# Minibinder variants against a Rhizobium DUF982 protein

The target was a DUF982 domain-containing protein from Rhizobium, possibly a single domain of it: MIQQNRAGFEPLVLVVPGEQTYRRVASLRQAAEALLIAWPSDDGEEYMDAVKTCFDAMQGKLTAVEARAAFVRAAVEAGLPIIAMVASAGEIDSRGPERRFRR

The starting design was a 78-residue minibinder: NKKKKLEKLFEILISIWISIDEMLDALDDLFAELEASGEATKEVIEFFRKMKKKLKKMKRMVKKLIKEVFEELEKFDQ

Structure prediction before any mutation:
Amino acid sequence: MIQQNRAGFEPLVLVVPGEQTYRRVASLRQAAEALLIAWPSDDGEEYMDAVKTCFDAMQGKLTAVEARAAFVRAAVEAGLPIIAMVASAGEIDSRGPERRFRR
Amino acid sequence: NKKKKLEKLFEILISIWISIDEMLDALDDLFAELEASGEATKEVIEFFRKMKKKLKKMKRMVKKLIKEVFEELEKFDQ
């Protein structure tokens, strides 16, 4: 049974302040949960775009790839570390793919 | 059913939230034009300030509702 569109959302690991652990984000639903419940802010251009984009993707109006990209931009805006994961392996260097978005 | 009604409400709230942000952007643009033209009186400046404050408050309120509706929707996926 496929409960979340995991096949279209390459997994991420997000480090959230105050939790002292990390949050696995492997679906559009998990991305929305992180944005709405765990996010350190409730404002920002990239944040609002990510919320809307994740919702549009959950409705089939956008791809999970587009929503994931918007989620990453929101994390960069908020200063949240992201670790990209290989879909089947579950562990990757935290500074891999996202380092090219440094400011 | 309750889940579908909440999903619809969630969609509507997100649309409203984005619309309020667009209104704030438009308000900032209009005010900047009035200042540049020299047409902004004290009364106009105060009106824009009060309007912006009210819209920001509404934006925060709608965001809180979005979170609450999302939390209710999460209960259906247990």

The target site combined a hydrophobic patch (L36, I37, Y47, M48, V51, F55) with a charged rim (R29, E33, D42, D43, K52, K61). Two binder helices lay across it, presenting F10, I14 and W17 from the first and I66 and F70 from the second.

All structures and binding outcomes here came from computer prediction, not measurement. Each variant was built on and compared with the template, the best design up to that point. Swap positions always refer to the binder.

## The end of helix 2 and the central patch

Swapping F to W at position 70, E to K at 74 and D to L at 77 boosted predicted affinity. W70 kept the phenylalanine's contacts, reached target R29 and M58, and hydrogen-bonded to target E33. K74 turned a like-charge encounter with E33 into a salt bridge, while L77 packed against R29. Both former salt bridges to R29 were lost, so broader packing and a better charge match probably outweighed them. All three swaps entered the template.

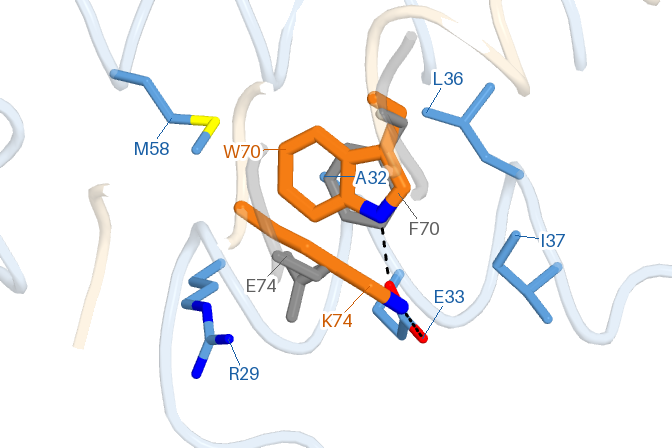
F to W at 70 and E to K at 74 near target R29, E33, L36 and M58, with old side chains gray, new ones orange and target residues blue. The close-ups each come from a single predicted structure, whose polar contacts are dashed; a bond that most other predictions lack is treated as absent in the text.

Carrying I to K at position 14 and K to R at 74, the binder was severely impaired in predicted binding. No reliable pose emerged. I14 had rested on target K52 and F55, so a charge in that greasy spot beside another lysine was the likelier cause. Arginine could in principle still have paired with target E33.

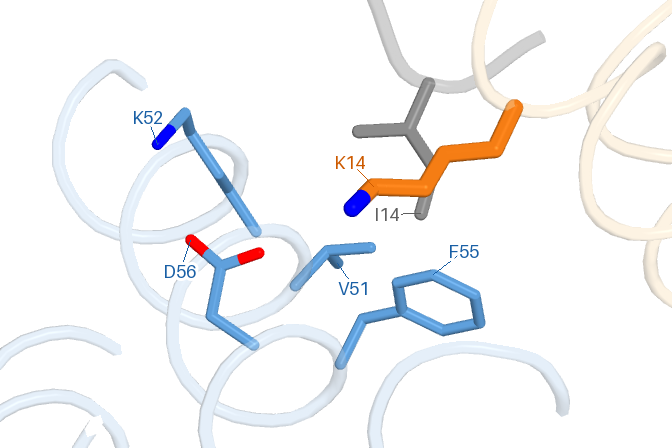
I to K at 14 beside target V51, K52, F55 and D56.

For predicted binding, K to R at position 63 with L to E at 77 was detrimental. E77 gained a salt bridge to target R29. R63 hydrogen-bonded to the backbone of target L36 but gave up the lysine's salt bridge to target D42 and its contacts with Y47. Binder K59 also lost its pairing with target D43. These losses may have outweighed the new bonds.

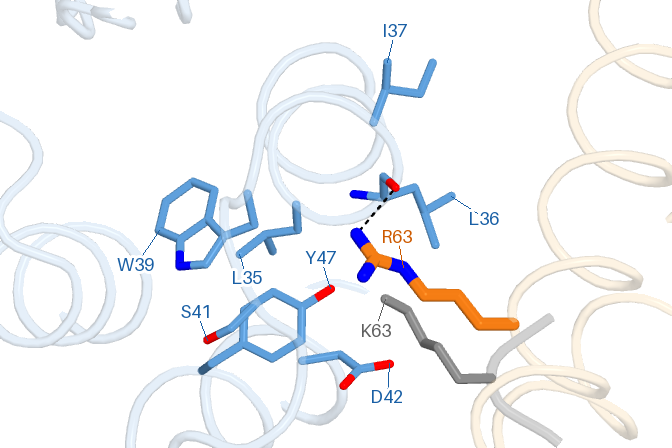
K to R at 63 among target L36, D42 and Y47.

The variant with K to P at position 59, W to H at 70 and L to A at 77 was expected to bind far less tightly than the template. It could not be placed with confidence. Proline tends to break helices, and the smaller histidine and alanine offered less surface around target R29, so any of the three could have contributed.

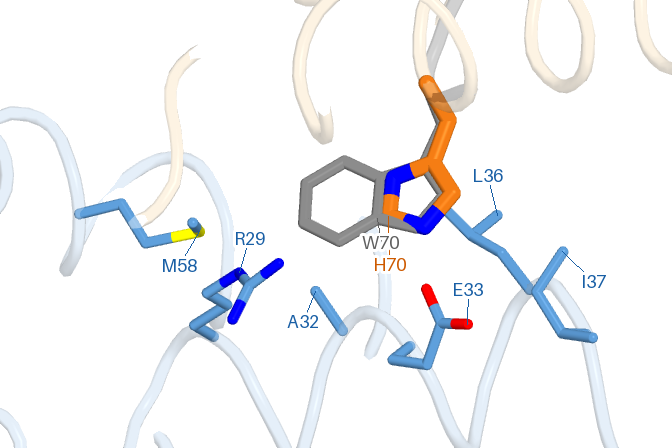
W to H at 70, overlaid on the template's pose, with target R29, E33, L36 and M58.

## Around target F55 and Q59

With I to V at position 14 and F to L at 48, computed binding strength seemed level with the template's. V14 still touched target K52 but no longer F55, suggesting that a slightly smaller hydrophobic group sufficed. Binder position 48 had no consistent target contact in either form. Neither swap was kept.

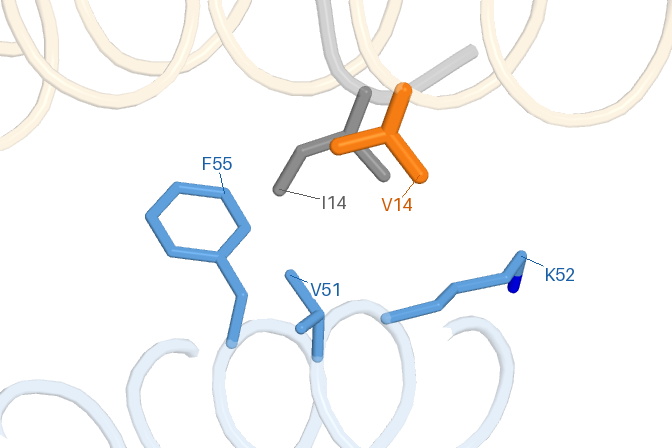
I to V at 14 facing target V51, K52 and F55.

The variant with E to S at position 7 and L to Y at 73 gained predicted affinity. E7 had only grazed target F55, whereas the short S7 hydrogen-bonded to target Q59. Y73 brought an aromatic ring against F55, where leucine had made no lasting contact. Either addition could explain the gain, and both joined the template.

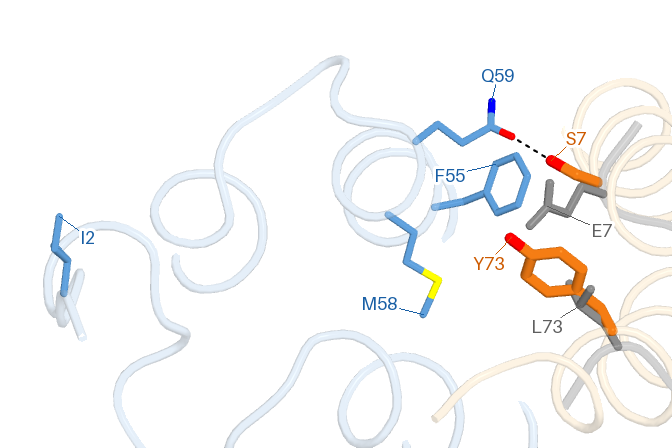
E to S at 7 and L to Y at 73 near target F55, M58 and Q59.

Swapping E to Y at position 11 and L to W at 77 badly compromised predicted affinity. Y11 lay against target F55 and Q59 but could not keep the salt bridge to target K61. W77 reached only the leucine's partners, target R29 and M58, and binder K63 let go of target Y47. Extra bulk apparently did not make up for the lost polar bonds.

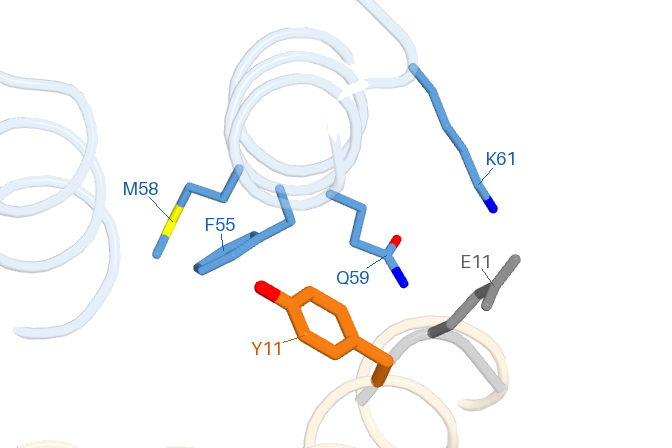
E to Y at 11 beside target F55, Q59 and K61.

## Target L36 and the flanking charges

Carrying K to W at position 59 and K to L at 67, the binder was impaired in modelled binding. W59 covered target D42, D43 and M48 but lost the salt bridge to D43, and an aromatic ring was probably a poor match for that acidic loop. L67 touched target L36 instead of I37, while binder F10 and I66 came away from L36.

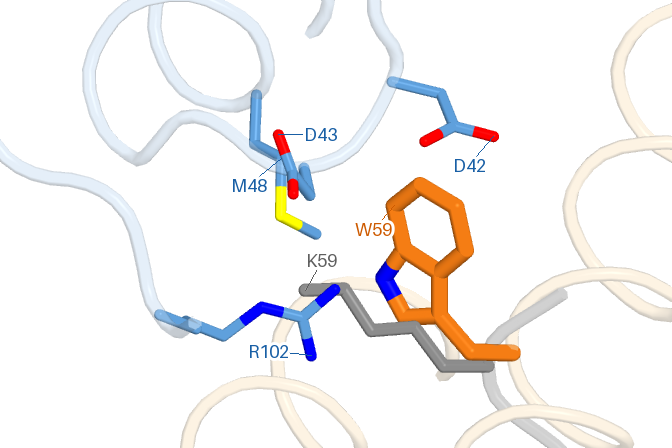
K to W at 59 against target D42, D43 and M48.

E to T at position 11, K to F at 67 and K to A at 74 were together detrimental to predicted binding. The salt bridges to target K61 and E33 disappeared, as did binder W70's hydrogen bond, which plausibly explained the decline. F67 packed on target L36 and I37, but binder F10 and I66 again lost L36.

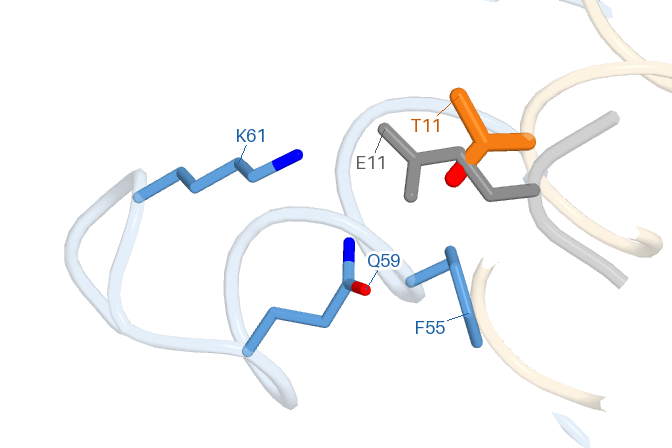
E to T at 11 near target F55, Q59 and K61.

The variant with I to A at position 18 and D to E at 21 was expected to bind less tightly than the template. A18 lost the isoleucine's packing on target K52 and only brushed M48. E21 stayed on M48 and was no longer close to the like-charged target D43. The contacts did not clearly show which swap was responsible.

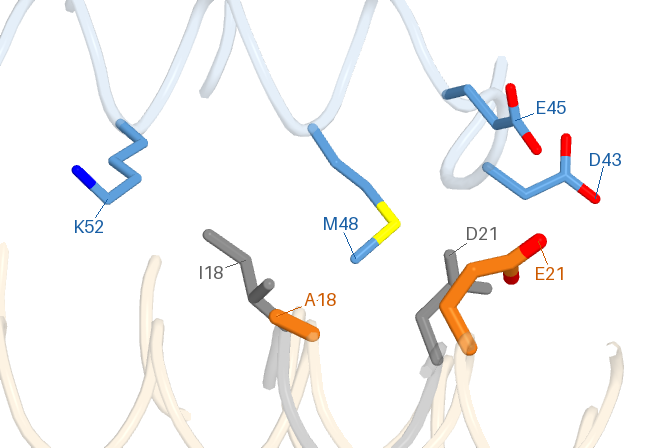
I to A at 18 and D to E at 21 near target D43, M48 and K52.

With F to I at position 10 and K to I at 67, computed binding strength seemed higher than the template's. I10 kept target F55 but released L36, which I67 took up in place of the lysine's contact with I37. Binder I66 stayed on L36, unlike in the L67 and F67 variants, and W70 now reached F55. The two isoleucines may have fitted the patch better as a pair. Both entered the template.

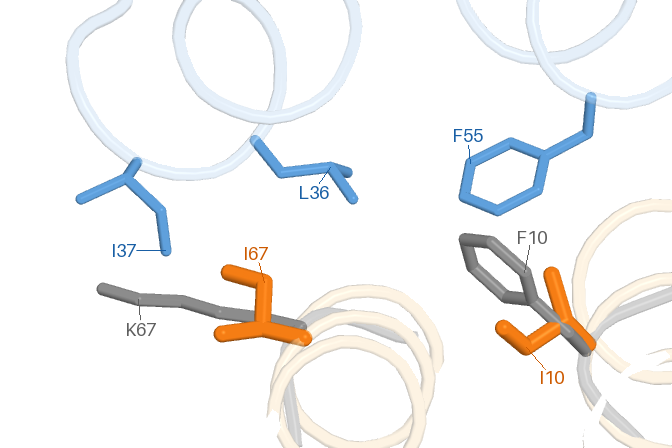
F to I at 10 and K to I at 67 around target L36, I37 and F55.

## Helix 1 and the Y47, M48 and V51 surface

The variant with W to F at position 17, E to A at 46 and K to R at 53 lost much of its predicted affinity. Binder positions 46 and 53 were off the interface. F17 still touched target Y47, M48 and V51, but binder S7, E11 and I14 lost contacts with target Q59, K61 and K52, respectively. The smaller ring may have reseated helix 1.

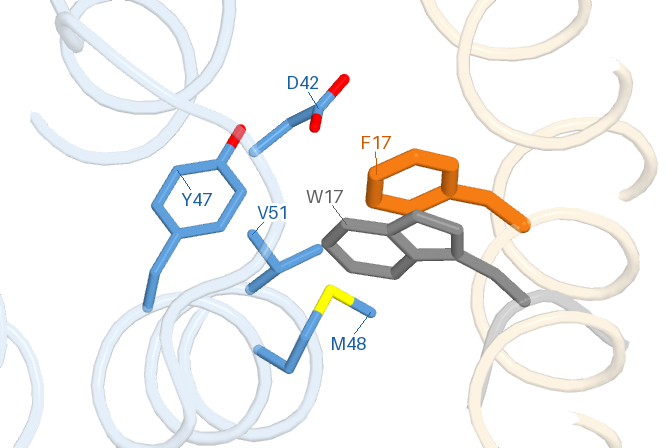
W to F at 17 against target Y47, M48 and V51.

Swapping L to I at position 24 and M to A at 58 left predicted affinity about the same. Neither binder position engaged the target before or after, and a new backbone hydrogen bond from binder Q78 to target R29 brought no evident benefit. The template stayed as it was.

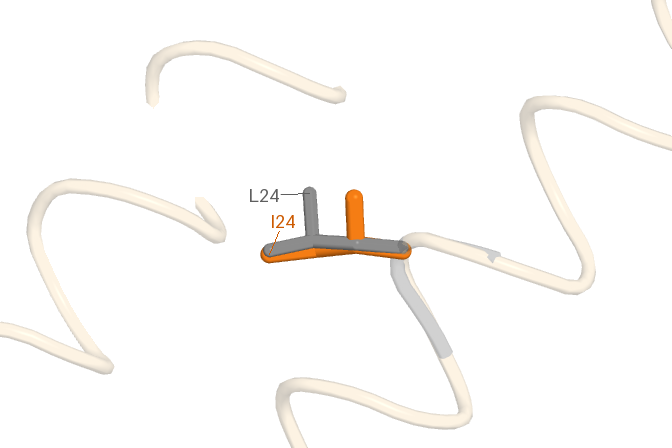
L to I at 24, with no target residue close enough to draw.

Carrying S to D at position 15 and W to F at 17, the binder was heavily impaired in modelled binding. D15 formed a new salt bridge with target K52, but F17 lost target V51, binder Y73 left target F55, and W70 lost its hydrogen bond. This second large drop with F17 pointed to the tryptophan's importance, although that swap was never made alone.

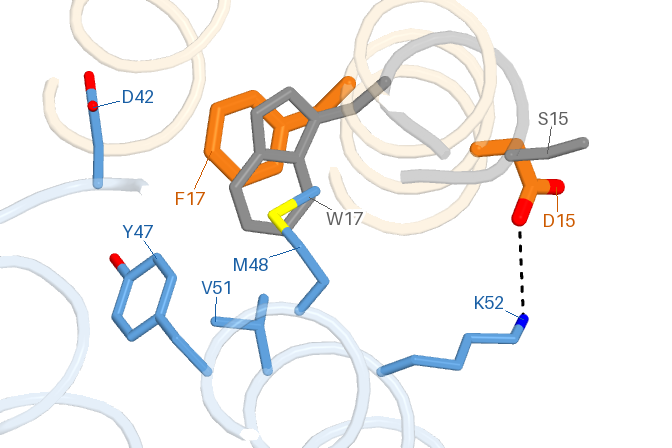
S to D at 15 and W to F at 17 near target Y47, M48, V51 and K52.

For predicted binding, I to S at position 10 with I to V at 18 was roughly neutral. S10 still touched target F55, so this position apparently needed little bulk. V18 lost target K52 much as A18 had, which suggested that this contact alone did not explain the earlier decline. Neither swap was kept.

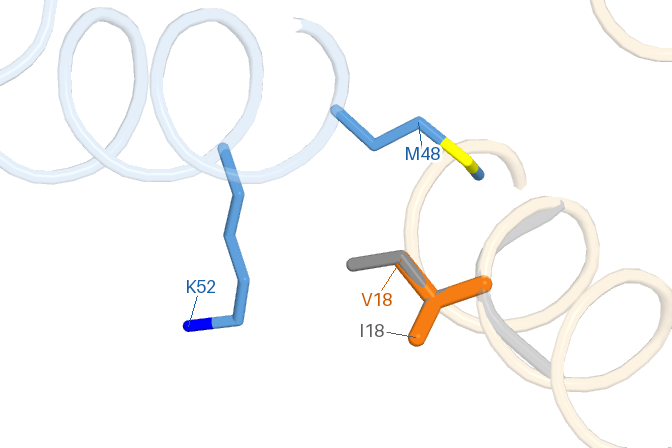
I to V at 18 near target M48 and K52.

## The aromatic contacts and the rim

The variant with W to Y at position 17 and W to R at 70 was expected to bind far more weakly than the template. It yielded no trustworthy pose. Both broad indole rings were gone, and arginine would have brought positive charge near target R29 and onto a largely hydrophobic surface.

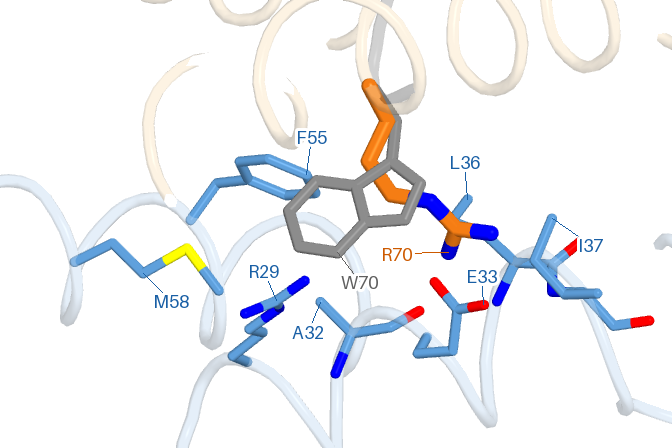
W to R at 70, overlaid on the template's pose, with target R29, E33, L36 and F55.

With E to R at position 11, E to P at 71 and K to M at 74, computed binding strength seemed far lower than the template's. R11 faced target K61 with a like charge instead of a salt bridge. M74 packed on target R29 and M58 but gave up the pairing with E33. P71 removed an acid near E33 but probably distorted the helix beside binder W70.

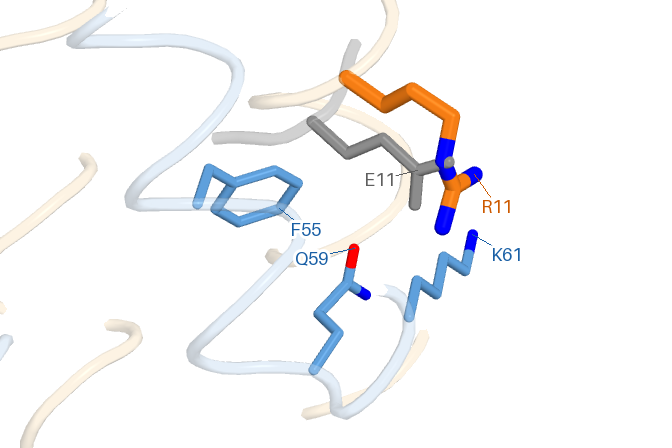
E to R at 11 beside target F55, Q59 and K61.

## What the target wants from a binder

The best design was the template carrying S7, I10, I67, W70, Y73, K74 and L77. It was predicted to bind far better than the start, with a confidently modelled interface.

Its sequence was: NKKKKLSKLIEILISIWISIDEMLDALDDLFAELEASGEATKEVIEFFRKMKKKLKKMKRMVKKLIIEVWEEYKKFLQ

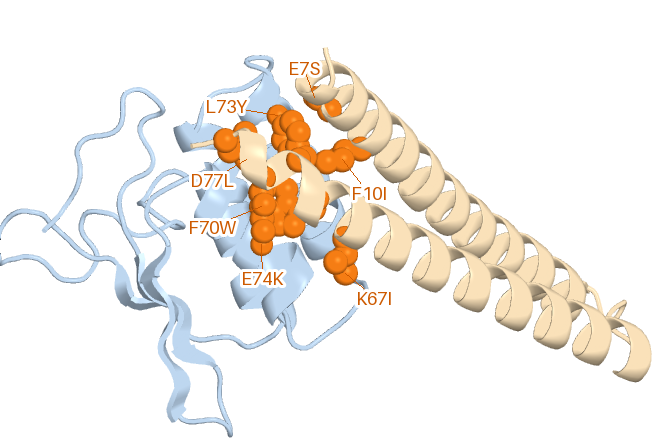
The final complex, with the target pale blue, the binder pale orange and side chains that differ from the start as orange spheres.

Swaps always came in groups, so single-position preferences remained inferences. The predictions favored tryptophan at binder position 17, over target Y47, M48 and V51, and at 70, spanning target R29 to M58 with a hydrogen bond to E33. Between them they favored aliphatic side chains at 14, 66 and 67, and Y73 against target F55. Position 10 tolerated a small residue.

At the rim, they favored binder E11 opposite target K61, K74 opposite target E33, and K59 and K63 beside the target's acidic loop. A short hydrogen-bonding residue at 7 suited target Q59, and leucine at 77 suited target R29 and M58.

The predictions argued against replacing either tryptophan, putting a charge at 14, removing the acid at 11 or placing proline in helix 2. A new salt bridge did not rescue variants that lost established contacts elsewhere.